Client: What surface of the Marvinvirus minor tail protein does this nanobody cover?

Target sequence: MLTEVDIEARIEAGRSAAESAAAHGPIEHKPFGQTSPVIYPYTYWYVYGYNQYVDEVNGAGGSEE

Starting nanobody: EVQLVESGGGVVQPGGSLRLSCAASGFISRFPLEYWYRQAAGIERELIASITSSGSTSYVDSVKGRFTISRDNSENTMYLQMNSLRAEDTGLYYCAAVYIRRLGGTRVRFYWGQGTLVTVSS

Consultant: It covers the target's N-terminus, the acidic helix that follows, a loop, and a helix rich in aromatic residues. The structures here are computed, so every effect on binding is a prediction rather than a measurement. Numbering is sequential along each chain, with no antibody scheme.

Client: What does p.Leu33Met+p.Val108Arg do?

Consultant: Predicted affinity falls sharply. In the parent sequence, the best design so far, CDR1's Leu33 rests on target Pro37 and Trp45, and CDR3's Val108 lies against target Glu4, Ile7 and Glu8. The variant has no reliable pose, and this pair alone cannot show which mutation is responsible.

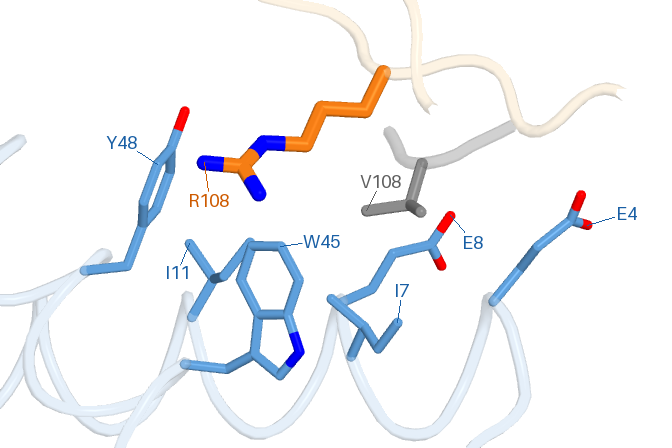
Binder p.Val108Arg is overlaid on the parent's pose near target Glu4, Ile7 and Glu8, with the old side chain gray, the new orange and target residues blue. Each close-up shows one of several predicted models, with close polar atoms joined by dashes; the text follows the consensus of the predictions, so the two can differ.

Client: And p.Ser58Ile+p.Gly105Arg?

Consultant: Computed binding holds level, so the parent stays. In CDR2, Ile58 trades serine's hydrogen bond to target Ser36 for packing and still meets target Val38, while binder Ser50 leaves target Pro37. CDR3 position 105 only grazes target Glu12, even as arginine.

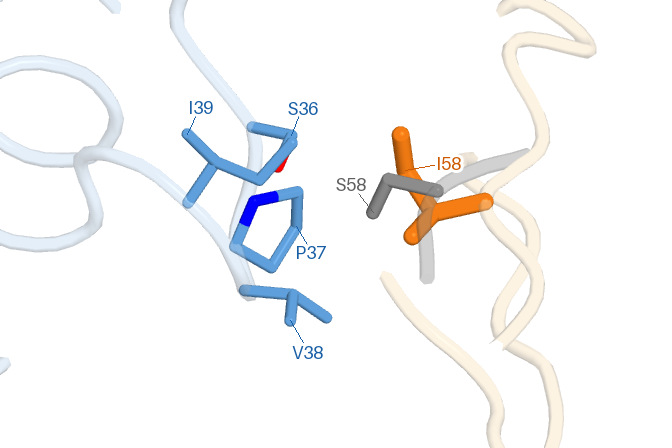
Binder p.Ser58Ile appears beside target Ser36, Pro37 and Val38.

Client: How does p.Ile100Arg+p.Arg102Asn fare?

Consultant: It ranks far worse, with no dependable pose. In the parent's CDR3, Ile100 nestles among target Ile11, Trp45 and Tyr48, and Arg102 forms a salt bridge with target Glu12. Putting charge into that hydrophobic cluster and removing the bridge could both hurt.

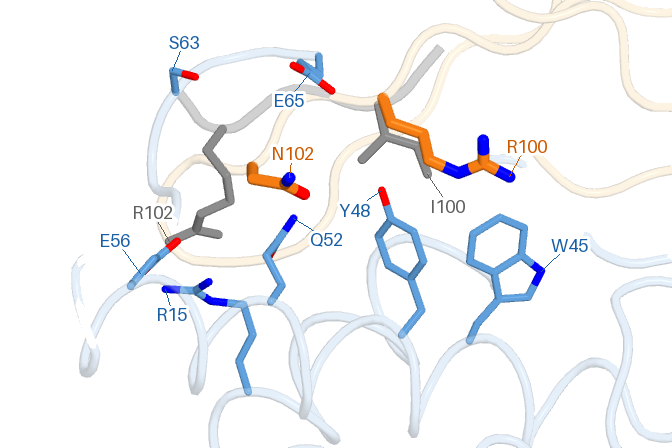
Binder p.Ile100Arg+p.Arg102Asn is overlaid on the parent's pose near target Arg15, Trp45 and Tyr48.

Client: What about p.Thr52Asp+p.Phe110Ile?

Consultant: Predicted affinity rises, and this becomes the parent sequence. CDR2 position 52 only brushes target Tyr44 either way. In CDR3, Ile110 keeps the packing and backbone hydrogen bond with target Glu4 but lacks phenylalanine's contact with target Ile7. These contacts don't explain the gain, and neither mutation can take sole credit.

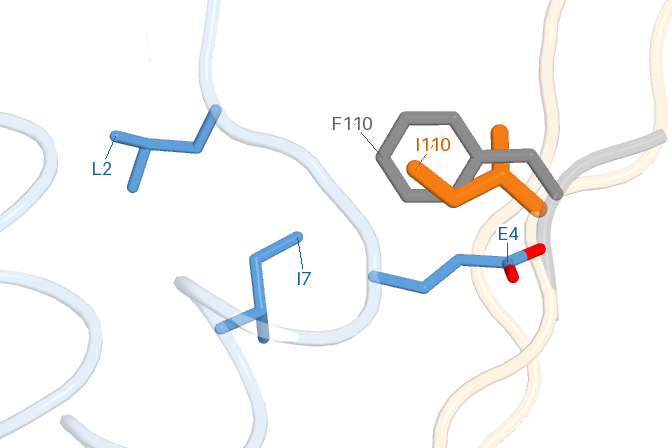
Binder p.Phe110Ile is shown with target Leu2, Glu4 and Ile7.

Client: What happens with p.Leu33Lys?

Consultant: Computed binding goes down steeply, and no trustworthy pose emerges. Leucine sits against the rings of target Pro37 and Trp45, where lysine's charge would probably lose water without gaining an acidic partner.

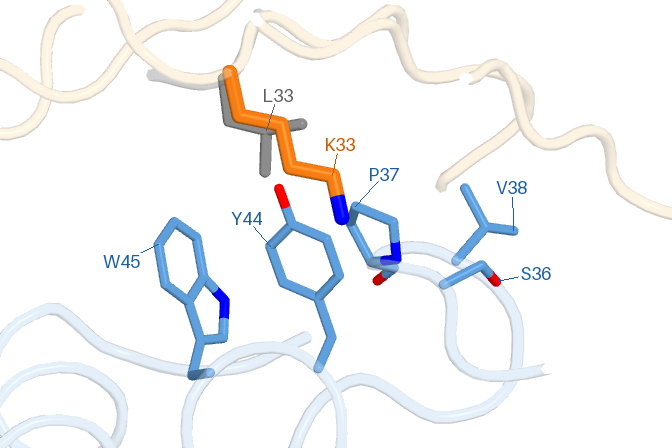
Binder p.Leu33Lys is overlaid on the parent's pose near target Pro37, Tyr44 and Trp45.

Client: And with p.Leu33Phe+p.Thr106Ser?

Consultant: That variant ranks worse. Binder Phe33 keeps target Trp45 and reaches Tyr44 and Tyr48, but leaves Pro37, while binder Pro32 loses target Tyr48. In CDR3, Ser106 retains threonine's hydrogen bonding to target Glu12 but stops touching Glu8. Either the bulky ring or the missing methyl group might be the cost.

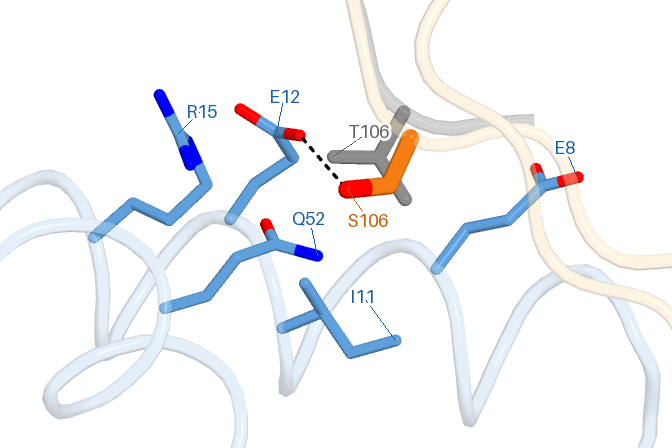
Binder p.Thr106Ser appears with target Glu8, Ile11 and Glu12.

Client: How about p.Leu33Met alone?

Consultant: Computed binding goes up, and Met33 joins the parent sequence. It holds target Pro37 and Trp45 and adds Tyr44. A flexible, uncharged chain seems able to span this patch in a way phenylalanine does not. That also points to binder Arg108 as the likely problem in the first variant.

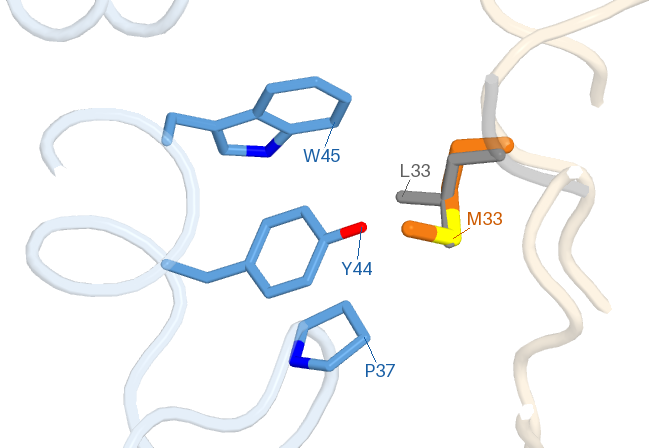
Binder p.Leu33Met is drawn with target Pro37, Tyr44 and Trp45.

Client: What does p.Val108Arg+p.Ile110Lys give?

Consultant: A large fall in predicted affinity, without a credible pose. The parent's Val108 and Ile110 lie along the acidic helix, their backbones hydrogen-bonded to target Glu8 and Glu4 respectively. Positive charges look complementary, but long charged chains probably cannot reproduce that close fit.

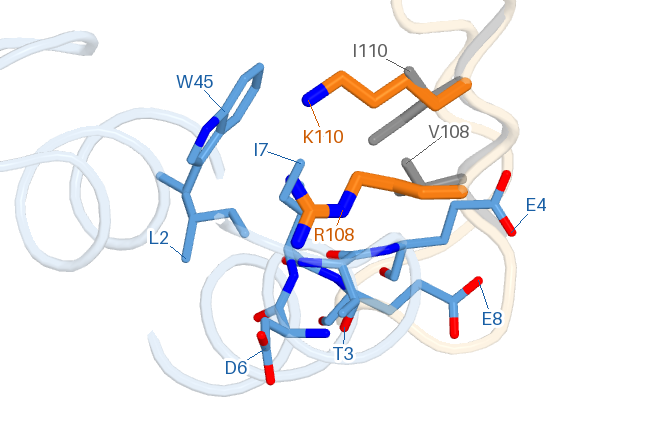
Binder p.Val108Arg+p.Ile110Lys is overlaid on the parent's pose near target Glu4, Ile7 and Glu8.

Client: Where does p.Arg102Lys+p.Thr106Ile rank?

Consultant: About level with the parent, which is retained. Binder Lys102 forms a salt bridge with target Glu56 instead of Glu12, still near the like charge of target Arg15. Binder Ile106 loses the side-chain hydrogen bond to target Glu12, keeps the backbone one, and gains packing against Arg15. These exchanges may offset one another.

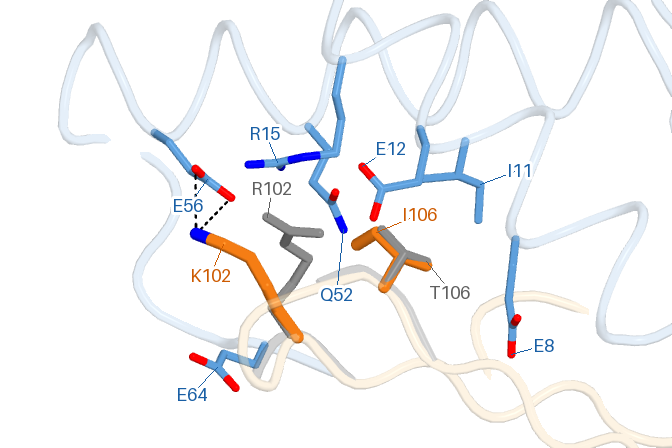
Binder p.Arg102Lys+p.Thr106Ile is shown with target Glu12, Arg15 and Glu56.

Client: And p.Phe27Lys+p.Ile110Asn?

Consultant: It ranks much worse, which the contacts don't explain. Binder Asn110 keeps target Glu4, touches Met1 and hydrogen-bonds to the Leu2 backbone, and binder Ser58 gains a hydrogen bond to target Ser36. CDR1 position 27 has no lasting target contact either way. Perhaps Phe27 supports its own loop, or binder position 110 needs a nonpolar group.

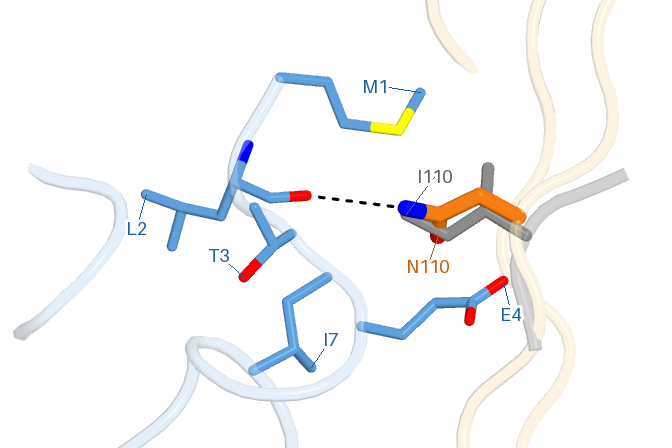
Binder p.Ile110Asn appears beside target Met1, Leu2 and Glu4.

Client: What follows from p.Arg107Asn+p.Val108Asp?

Consultant: Computed binding goes far down, leaving no reliable pose. In CDR3, Arg107 only skims target Glu8, whereas Val108 fits against target Glu4, Ile7 and Glu8. Aspartate would plausibly be repelled by those glutamates, though losing the neighboring positive charge may contribute.

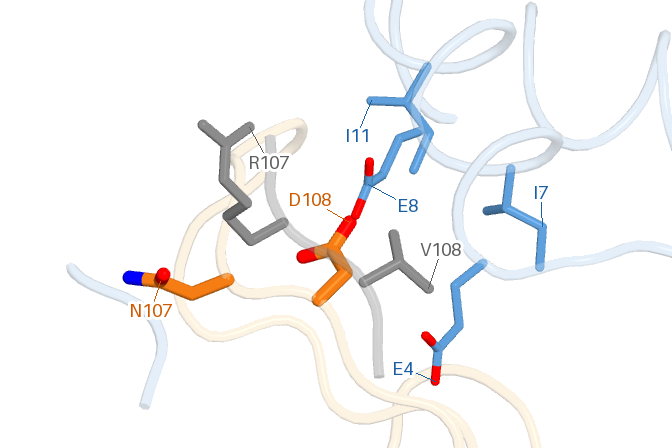
Binder p.Arg107Asn+p.Val108Asp is overlaid on the parent's pose near target Glu4, Ile7 and Glu8.

Client: How does p.Phe27Trp+p.Tyr99Trp compare?

Consultant: Predicted affinity is essentially unchanged, and neither mutation is kept. These CDR1 and CDR3 positions stay aromatic and make no persistent target contact before or after. Binder Pro32 loses target Tyr48 at no evident net cost.

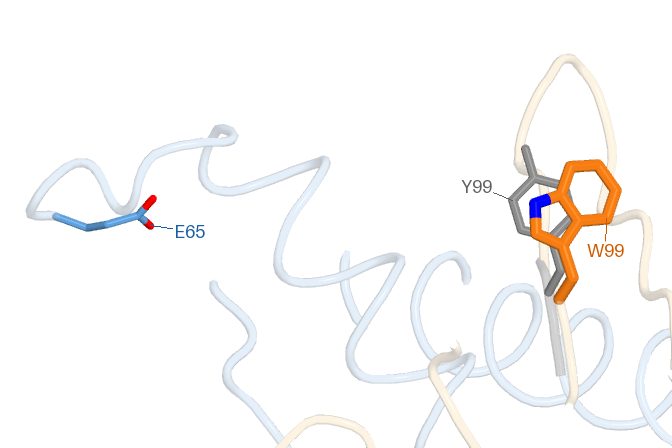
Binder p.Tyr99Trp is drawn with target Glu65.

Client: What about p.Arg109Gln?

Consultant: It ranks about the same, so the parent stands. Either side chain at this CDR3 position hardly reaches target Glu4, suggesting that the charge there adds little.

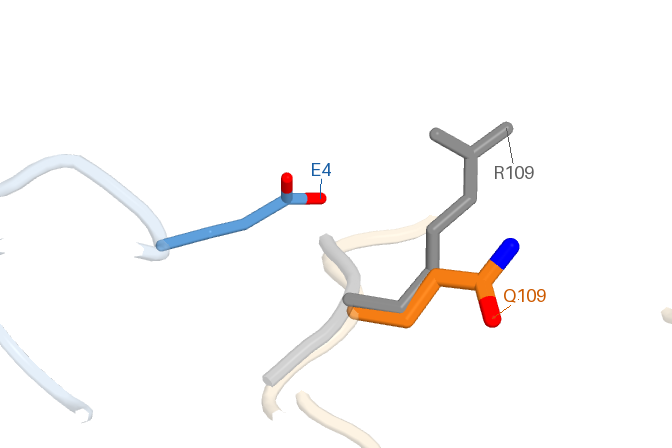
Binder p.Arg109Gln is shown near target Glu4.

Client: And p.Pro32Ala?

Consultant: Computed binding stays steady, and proline remains. In CDR1, Pro32 leans on target Tyr48, while alanine only brushes target Trp45 and Tyr48. That packing appears dispensable.

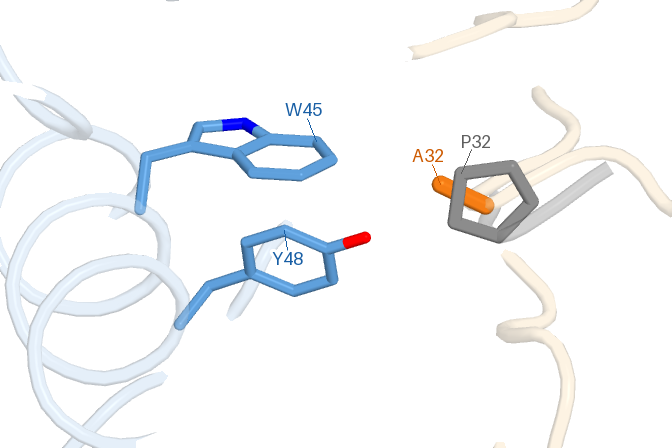
Binder p.Pro32Ala appears with target Trp45 and Tyr48.

Client: What is the effect of p.Glu34Met+p.Ile100Val?

Consultant: Predicted affinity rises, and both mutations enter the parent sequence. The smaller binder Val100 still meets target Ile11, Trp45 and Tyr48, and CDR1 position 34 has no consistent target contact as either residue. Binder Tyr35 gains target Leu2, while binder Ser50 loses target Pro37. A subtle reseating, or less negative charge near an acidic target, might help, but the mutations' effects can't be separated.

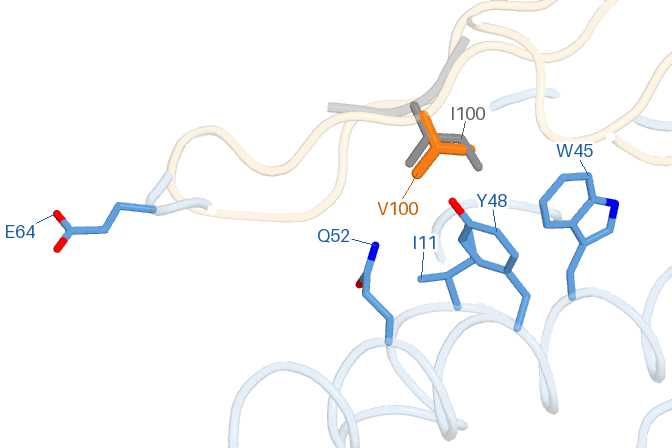
Binder p.Ile100Val is drawn among target Ile11, Trp45 and Tyr48.

Client: How does p.Pro32Met+p.Ser58Leu do?

Consultant: It ranks far worse. Binder Met32 keeps proline's contacts with target Trp45 and Tyr48 and adds a backbone hydrogen bond to Tyr44. However, binder Leu58 shifts from target Val38 to Pro37 and Tyr40. Framework Leu47 and Val60 also lose target Val38, the latter moving to Pro37, which binder Met33 gives up. A disturbed hold on this target loop may be the cause, arising from either mutation.

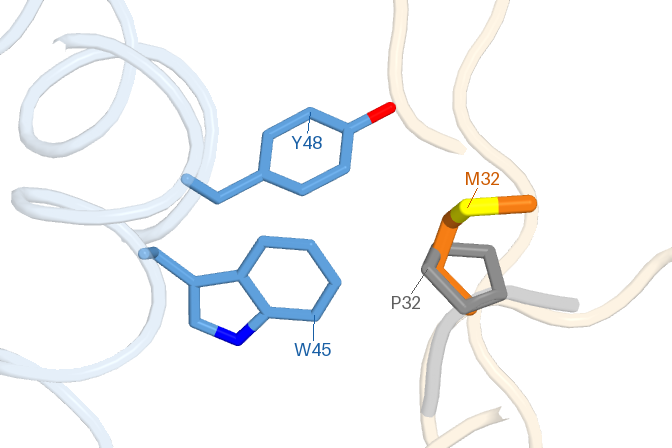
Binder p.Pro32Met is shown beside target Trp45 and Tyr48.

Client: Which design is best overall?

Consultant: The one carrying p.Leu33Met+p.Glu34Met+p.Thr52Asp+p.Ile100Val+p.Phe110Ile. It ranks far better than the start, with moderate confidence in its predicted interface.

Its sequence: EVQLVESGGGVVQPGGSLRLSCAASGFISRFPMMYWYRQAAGIERELIASIDSSGSTSYVDSVKGRFTISRDNSENTMYLQMNSLRAEDTGLYYCAAVYVRRLGGTRVRIYWGQGTLVTVSS

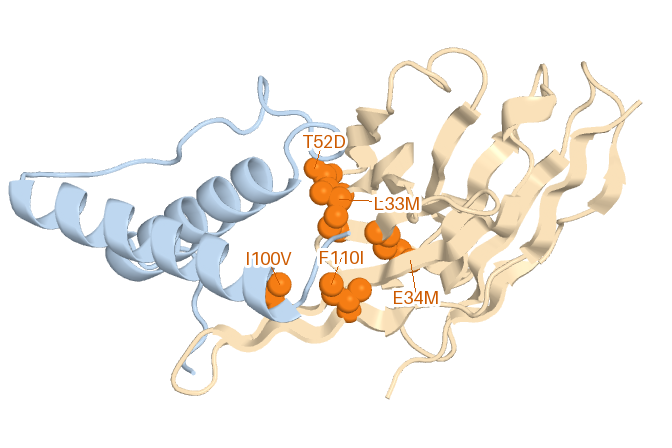
The whole complex has the target in pale blue and the binder in pale orange, with side chains that differ from the start as orange spheres.

Client: So what does this target want from a binder?

Consultant: The predictions favor moderately sized nonpolar side chains at the center, despite the target's acidity. Binder position 33 does best with methionine, spanning target Pro37, Tyr44 and Trp45, and binder Val100 fills the space by target Ile11, Trp45 and Tyr48. Binder Val108 and Ile110 follow the acidic helix, combining packing with backbone hydrogen bonds. Only Met33 has an isolated gain; the evidence for the others comes from paired mutations.

Around that center, binder Tyr37 and Trp112 cover target Met1, and binder Leu47, Ser58 and Val60 hold target Val38. Binder positions 102, 105, 106 and 109 tolerate some change. The predictions argue against charge at binder positions 33, 100 and 108 and, less certainly, against lysine or asparagine at 110, phenylalanine at 33, and combinations that pull the framework away from target Val38.